A phenylalanine on a short helix of shikimate kinase, with a proline and an alanine beside it, forms a hydrophobic patch amid largely charged side chains. That patch, on an enzyme from Chloroflexota, is where our 64-residue minibinder sits.

The target: MMTERNIILTGFMGTGKSTIGQLVADRLGREFVDMDTLIEQREGRSIPQIFAESGEPYFRRLEASLCRELSAPRGLVIATGGGALVPEANLRAMEAGGLVICLDCQPAELWRRIGQSDNRPMLAEQDEGRFARLSNLLKQRGPAYARIPHHLDVTHLTPAQAAEQICVMVQKQEMG

The starting binder: MSKELLEAAQSGNFIEMYGYAFGRYKESEIKKLIRIALKREGIEPTDKAVDEAYDYLYNYFKNN

In silico complex, binder last:
Amino acid sequence: MMTERNIILTGFMGTGKSTIGQLVADRLGREFVDMDTLIEQREGRSIPQIFAESGEPYFRRLEASLCRELSAPRGLVIATGGGALVPEANLRAMEAGGLVICLDCQPAELWRRIGQSDNRPMLAEQDEGRFARLSNLLKQRGPAYARIPHHLDVTHLTPAQAAEQICVMVQKQEMG
Amino acid sequence: MSKELLEAAQSGNFIEMYGYAFGRYKESEIKKLIRIALKREGIEPTDKAVDEAYDYLYNYFKNN
Repeated sequence: MMTERNIILTGFMGTGKSTIGQLVADRLGREFVDMDTLIEQREGRSIPQIFAESGEPYFRRLEASLCRELSAPRGLVIATGGGALVPEANLRAMEAGGLVICLDCQPAELWRRIGQSDNRPMLAEQDEGRFARLSNLLKQRGPAYARIPHHLDVTHLTPAQAAEQICVMVQKQEMG
Repeated sequence: MSKELLEAAQSGNFIEMYGYAFGRYKESEIKKLIRIALKREGIEPTDKAVDEAYDYLYNYFKNN
């Protein structure tokens, strides 16, 4: 029997991976997995606590282990953390199980979206250095994201519109 | 700021920890995490050390 491939959404923080991923899963009747949430649940700790208490190499091992655990095609929709697929081995594990799609967003719009989170008020308009900082972080991840052949620019899309386009992309890949 | 403290604050561990906490945690909560991380690195987590590391990370994310 053929097993459904996974749909893996990755990309920088603030692109909407979890929100869009949940909508895709709902639309397709599939189970949704957020890798960061699953790590926190299994560890009984937040990710900042994991870094503080156990260090970055420990957290990266948890990410890599979870990528290998999820590498089989199981018909899941998976949202990754922003750094999870930077290691090429992690990317290849996800690709073995399904279609990896990187969500892209222009820096200015990404900055606006980060400032709208429920945990934080809108950022001060005169804080132009924060925009430059976000752009530098995006540059650091660019080479890894460039390895991913499938991208969706979500700059001008609502989460529902992005989810619809992802479902179209998935259908095209299954037909070809 | 000591060289040892600066090297810790510049590390990927502190940078990534702050990045995951940014926008979700208050300054006081982030300082609690910094205290834990400094202790793990073998750096005495005095209030001064915690404040200096916090100020470094805050300015790093503000300027980079």

Nothing here has been measured at the bench: the structures are computed, and every effect is judged from a predicted interface.

The phenylalanine is the target's F51, and its neighbours are P48 and A52. The binder covers them with N13, E16, M17, Y20 and A21 from its second helix, while L33, I36, A37 and R40 from its third helix lie along the target's stretch from P48 to S54. Each candidate is compared with the parent, the best design so far, which is initially the starting binder.

R24K leaves predicted affinity about where it was. The binder's R24, in a loop, only grazes the target's E40, and lysine keeps the charge but finds no steady partner. The pose shifts, giving the binder's Y20 a hydrogen bond to the target's D36 while its F61 comes off the target's R133. The gains and losses seem to cancel, and the parent stays.

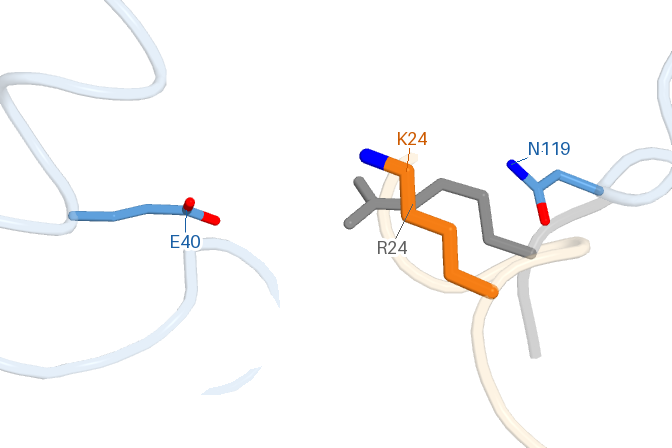
R24K near the target's E40 and N119, with the old side chain gray, the new one orange and target residues blue. The close-ups each come from a single predicted structure, whose polar contacts are dashed; a bond that most other predictions lack is treated as absent in the text.

M17F+F22E+Y58P is a far poorer predicted binder, with no reliable placement on the target. In the parent, M17 lies against the target's P48, F51 and A52, the loop residue F22 brushes the target's R133, and Y58 makes no lasting contact. A rigid ring could crowd the patch, and proline could disrupt the binder's fourth helix, but neither explanation is tested separately.

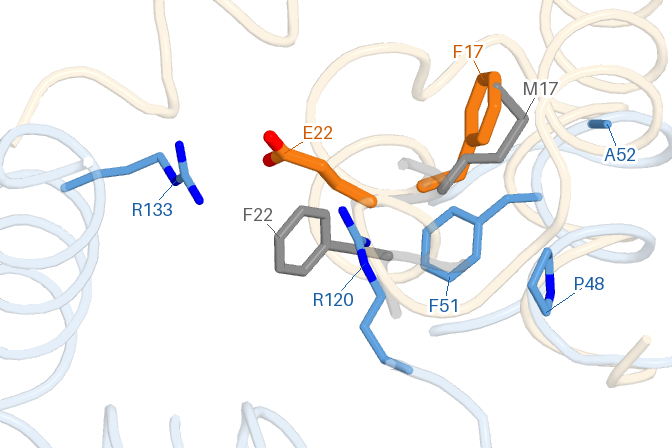
M17F and F22E laid onto the parent's pose, with the target's P48, F51, A52, R120 and R133.

With Y20W, the modelled interface deteriorates sharply. The binder's tyrosine nestles among the target's I47, P48, F51 and F59, whereas the tryptophan candidate has no convincing pose. Both side chains are aromatic, so I suspect the double ring is too large or wrongly shaped for this recess.

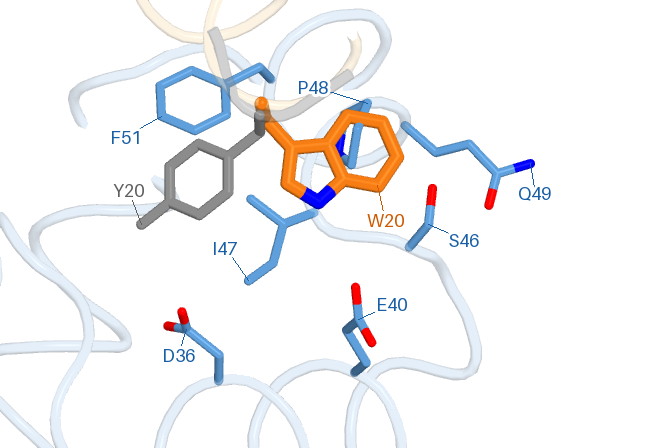
Y20W superposed on the parent's pose, among target residues including I47, P48 and F51.

Predicted affinity is much lower for N13K. The binder's asparagine rests on the target's F51 and G55, and hydrogen bonds with E56, including its backbone. Lysine might look attractive beside a glutamate, yet the complex no longer settles into a dependable arrangement. A short amide probably suits this close approach to the main chain in a way a long, charged arm cannot.

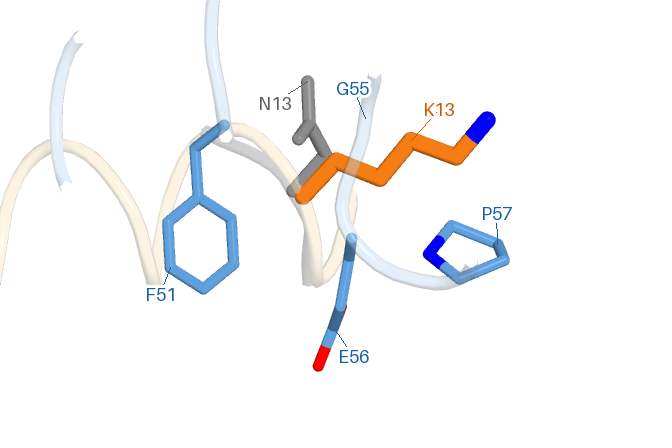
N13K overlaid on the parent's pose beside the target's F51, G55, E56 and P57.

A37E gives a much poorer predicted binder. The methyl group of the binder's A37 sits directly against the target's A52, and with glutamate there the docking becomes uncertain. Two alanines let helices come very close, likely leaving no room for a larger side chain or for the water its charge needs.

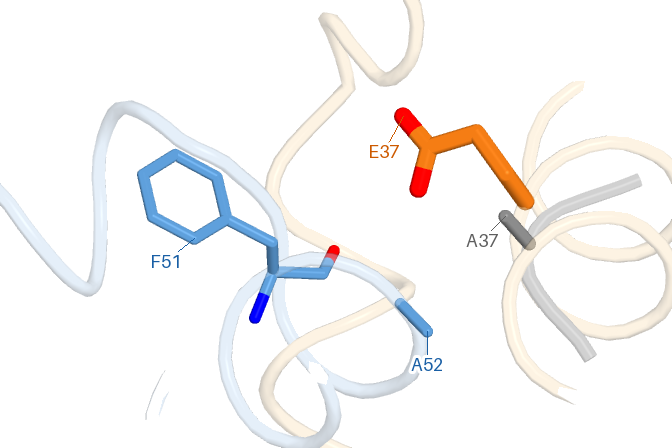
A37E placed in the parent's pose, facing the target's F51 and A52.

R40V lowers predicted affinity by a wide margin. From the binder's third helix, arginine stretches along the target's E53 and S54; the valine candidate yields no trustworthy complex. Valine lacks both the reach and a positive charge to complement E53, and it is less comfortable in a helix, any of which could contribute.

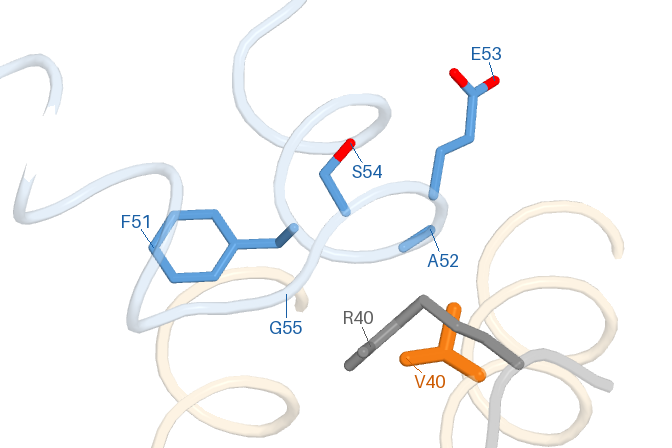
R40V laid onto the parent's pose, alongside the target's F51 through G55.

Y20K is a poorer predicted binder. The lysine still touches the target's I47 and P48 and forms a salt bridge with its D36, but tyrosine's packing on F51 and F59 is gone. The pose moves, and the binder's Y25 slips off P48. An ion pair apparently does not repay the loss of a well-fitted ring.

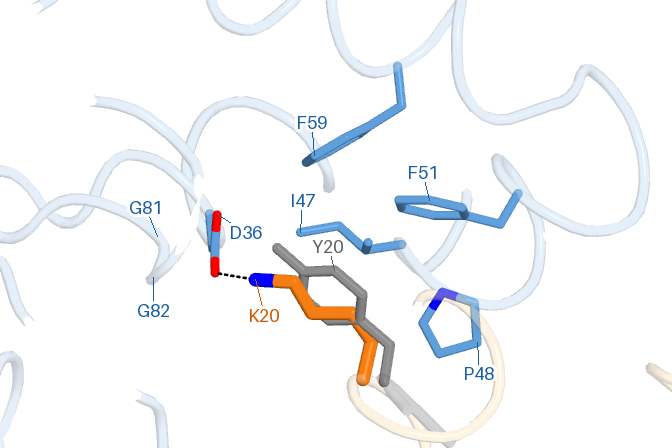
Y20K with the target's D36, I47, P48, F51 and F59.

The modelled interface deteriorates severely with Y20D. No credible pose remains to replace the one that tyrosine helps hold. Aspartate is too short to fill the recess and would bring negative charge near the target's D36. Read alongside tryptophan and lysine, it suggests that this position needs a hydrophobic surface of just the right size.

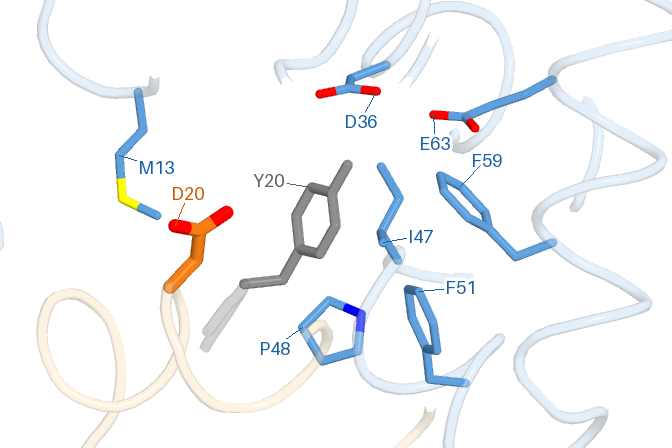
Y20D set in the parent's pose, with target residues including D36, I47, F51 and F59.

K3E makes no appreciable difference to predicted affinity. Position 3 is in the binder's first helix, and neither side chain engages the target, which probably explains why reversing the charge is tolerated. The binder's N13 loses its touch on the target's G55 without evident cost. The replacement is not kept.

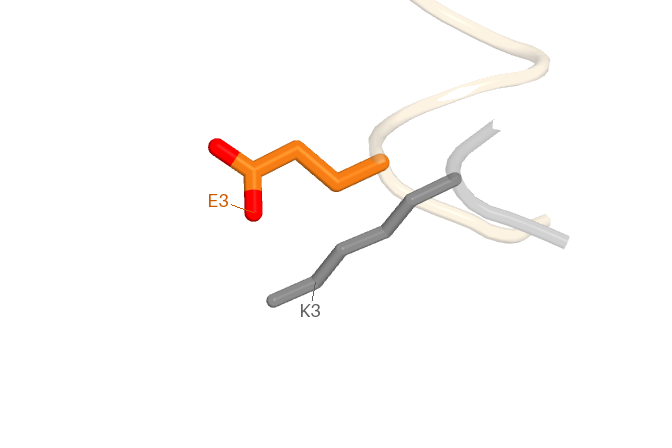
K3E, with no target residue near enough to be drawn.

For I36L, predicted affinity is lower. The binder's isoleucine touches both A52 and E53 of the target, but leucine retains only E53. The binder's R40 picks up a hydrogen bond to the backbone of the target's S54, evidently not enough to compensate. Moving the branch point outward seems to spoil the fit.

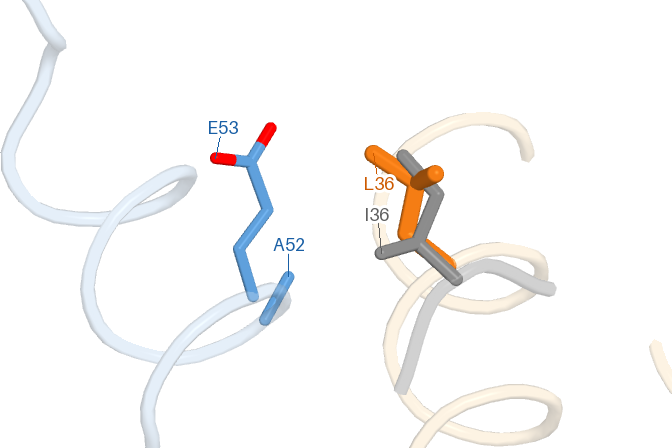
I36L opposite the target's A52 and E53.

M17F+I36M+A37V is a considerably poorer predicted binder. All three original side chains rest on the target's A52, and after the replacements no well-defined pose emerges. The surface stays hydrophobic, so crowding around that alanine is a plausible cause, although no single replacement can be blamed.

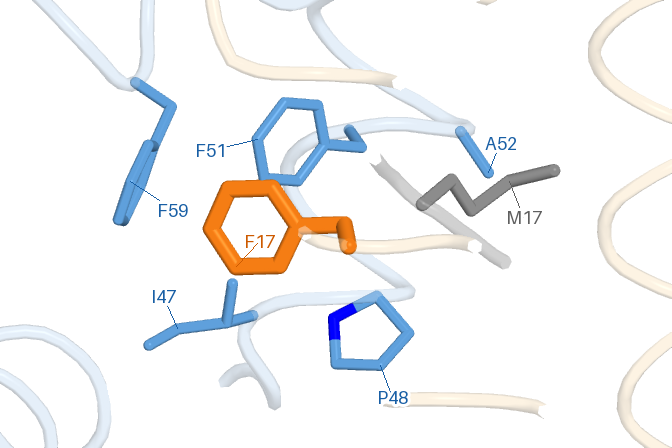
M17F from this candidate laid onto the parent's pose, with the target's I47, P48, F51, A52 and F59.

With G12Q, the modelled interface improves. Glycine, in the binder's second helix, scarcely reaches the target's E56, whereas glutamine packs against it. The backbone of the binder's N13 gives up its hydrogen bond to E56, but the added surface, perhaps with a steadier helix, appears to outweigh that. This candidate becomes the parent.

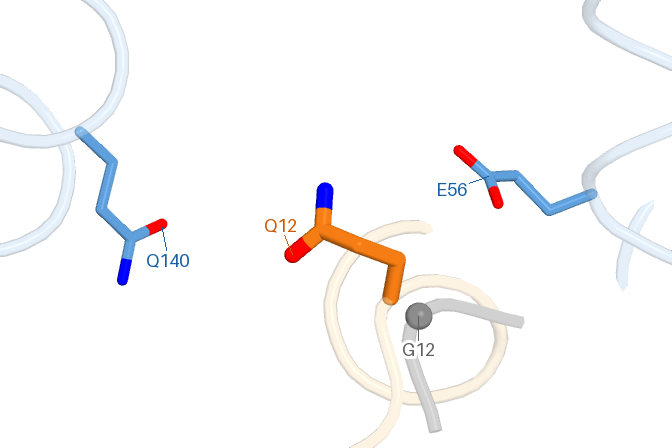
G12Q beside the target's E56 and Q140.

Adding G19A raises predicted affinity. The binder's glycine lightly touches the target's M13, and alanine does the same while also brushing L137. Meanwhile the binder's Q12 gains a hydrogen bond to the target's Q140. The methyl's own contacts are faint, so some of the benefit may come from stabilizing the second helix, as alanine commonly does in place of glycine. The parent now carries G12Q+G19A.

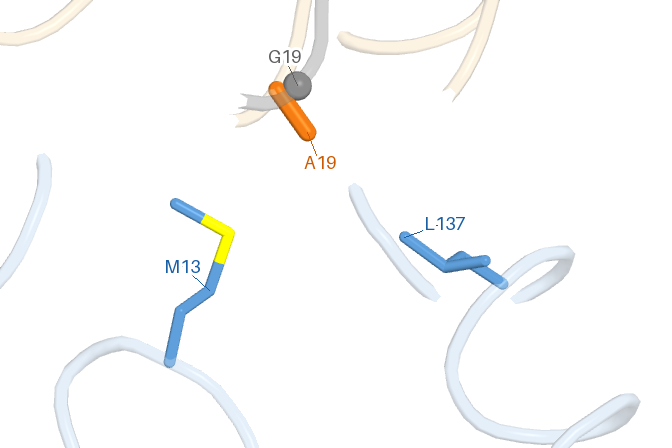
G19A near the target's M13 and L137.

I36M is a poorer predicted binder than this parent. Methionine keeps isoleucine's contacts with the target's A52 and E53, so the local packing does not explain the result. Farther away, the binder's Y20 loses the contact it has by now acquired with the target's D36. Since leucine also falls short, isoleucine's compact shape, branched close to the backbone, may be what seats the helix.

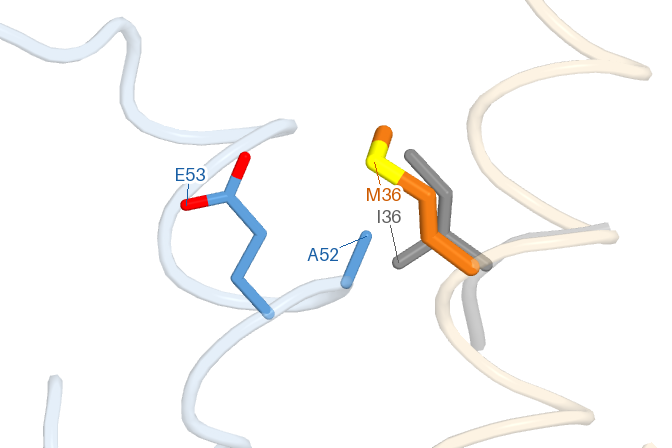
I36M against the target's A52 and E53.

E16K causes the modelled interface to deteriorate. The binder's glutamate packs on the target's F51 and forms salt bridges with R60 and R141. Lysine keeps F51 and pairs with the target's E56 instead, but it gives up both arginines and puts positive charge near R60. The bond from the binder's Q12 to the target's Q140 goes too. Of the charges on offer here, the arginines seem the more valuable partners.

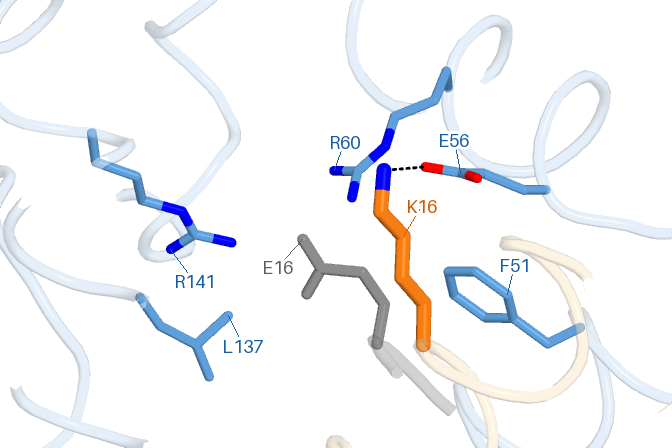
E16K among the target's F51, E56, R60, L137 and R141.

Predicted affinity falls steeply with N13V+Y20H+R40T, and the binder's position becomes unclear. In the parent, N13 and R40 hydrogen bond to the target's backbone at E56 and S54 respectively, while Y20 packs on the target's D36, I47, P48 and F51. Valine has no polar side chain, histidine is a smaller ring, and threonine is far shorter than arginine. Each position has already proved sensitive, but their shares in this result cannot be separated.

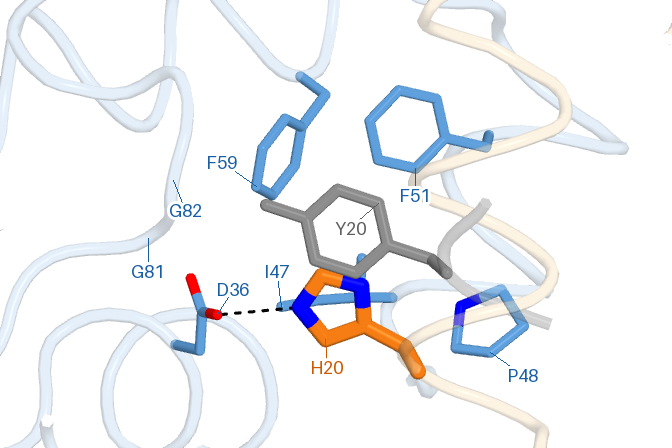
Y20H from this candidate superposed on the parent's pose, with target residues including D36, I47, P48 and F51.

F22S+Y25M+F61D is a better predicted binder. All three replacements remove aromatic rings from binder loops. Serine gives up the packing of F22 on the target's I114, methionine trades the hydrogen bond from Y25 to the target's S46 for packing on P48, and aspartate leaves the target's L134 and only skims G129. The pose shifts so that the binder's I15 and Y56 both rest on the target's R133, with Y56 adding a backbone hydrogen bond. That reseating may be the source of the gain, though no one replacement can claim it. All three are kept.

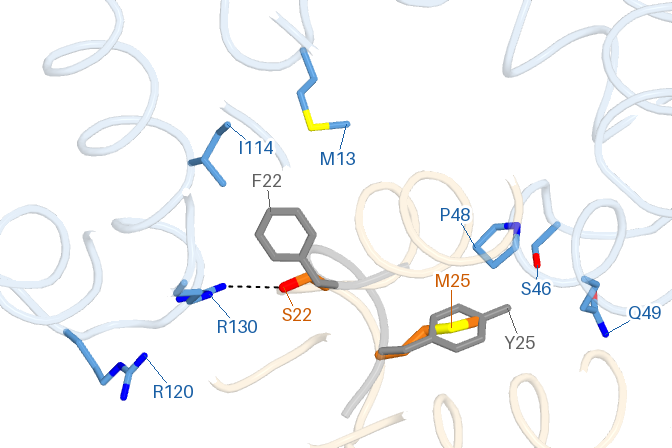
F22S and Y25M with target residues including S46, P48 and I114.

The best design overall is therefore G12Q+G19A+F22S+Y25M+F61D, a far better predicted binder than the start, with a confidently modelled interface.

Its sequence: MSKELLEAAQSQNFIEMYAYASGRMKESEIKKLIRIALKREGIEPTDKAVDEAYDYLYNYDKNN

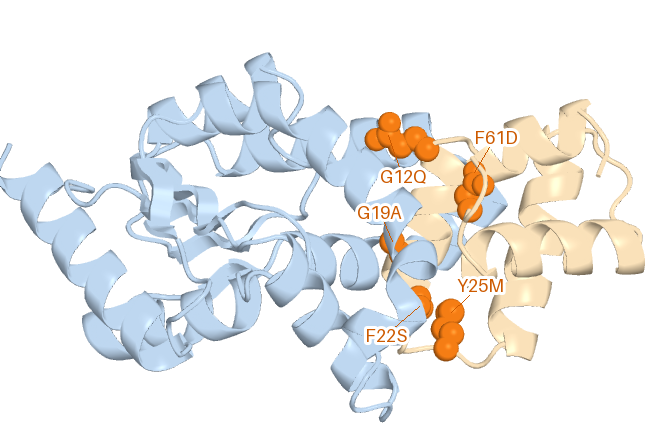
The final complex, with the target pale blue, the binder pale orange and side chains that differ from the start as orange spheres.

What the predictions favor on this target is a close-fitting cover for P48, F51 and A52. On the binder, that means tyrosine at 20, filling the recess and hydrogen bonding to the target's D36, with isoleucine at 36 and a small alanine at 37 against the target's A52. Methionine at 17 spans the patch, though it is only ever replaced in combination. Around this core, the predictions favor asparagine at binder position 13 for the backbone of the target's E56, glutamate at 16 for the target's R60 and R141, and a long arginine at 40 for its E53 and S54.

The modelled gains come at the margins, from glutamine and alanine in place of the glycines at binder positions 12 and 19, and from the joint loop replacements that accompany packing on the target's R133. What to avoid is extra bulk or charge in the hydrophobic core, reshaping the binder's I36, and sacrificing an established contact for a new salt bridge, a trade that lowers predicted affinity at both 16 and 20.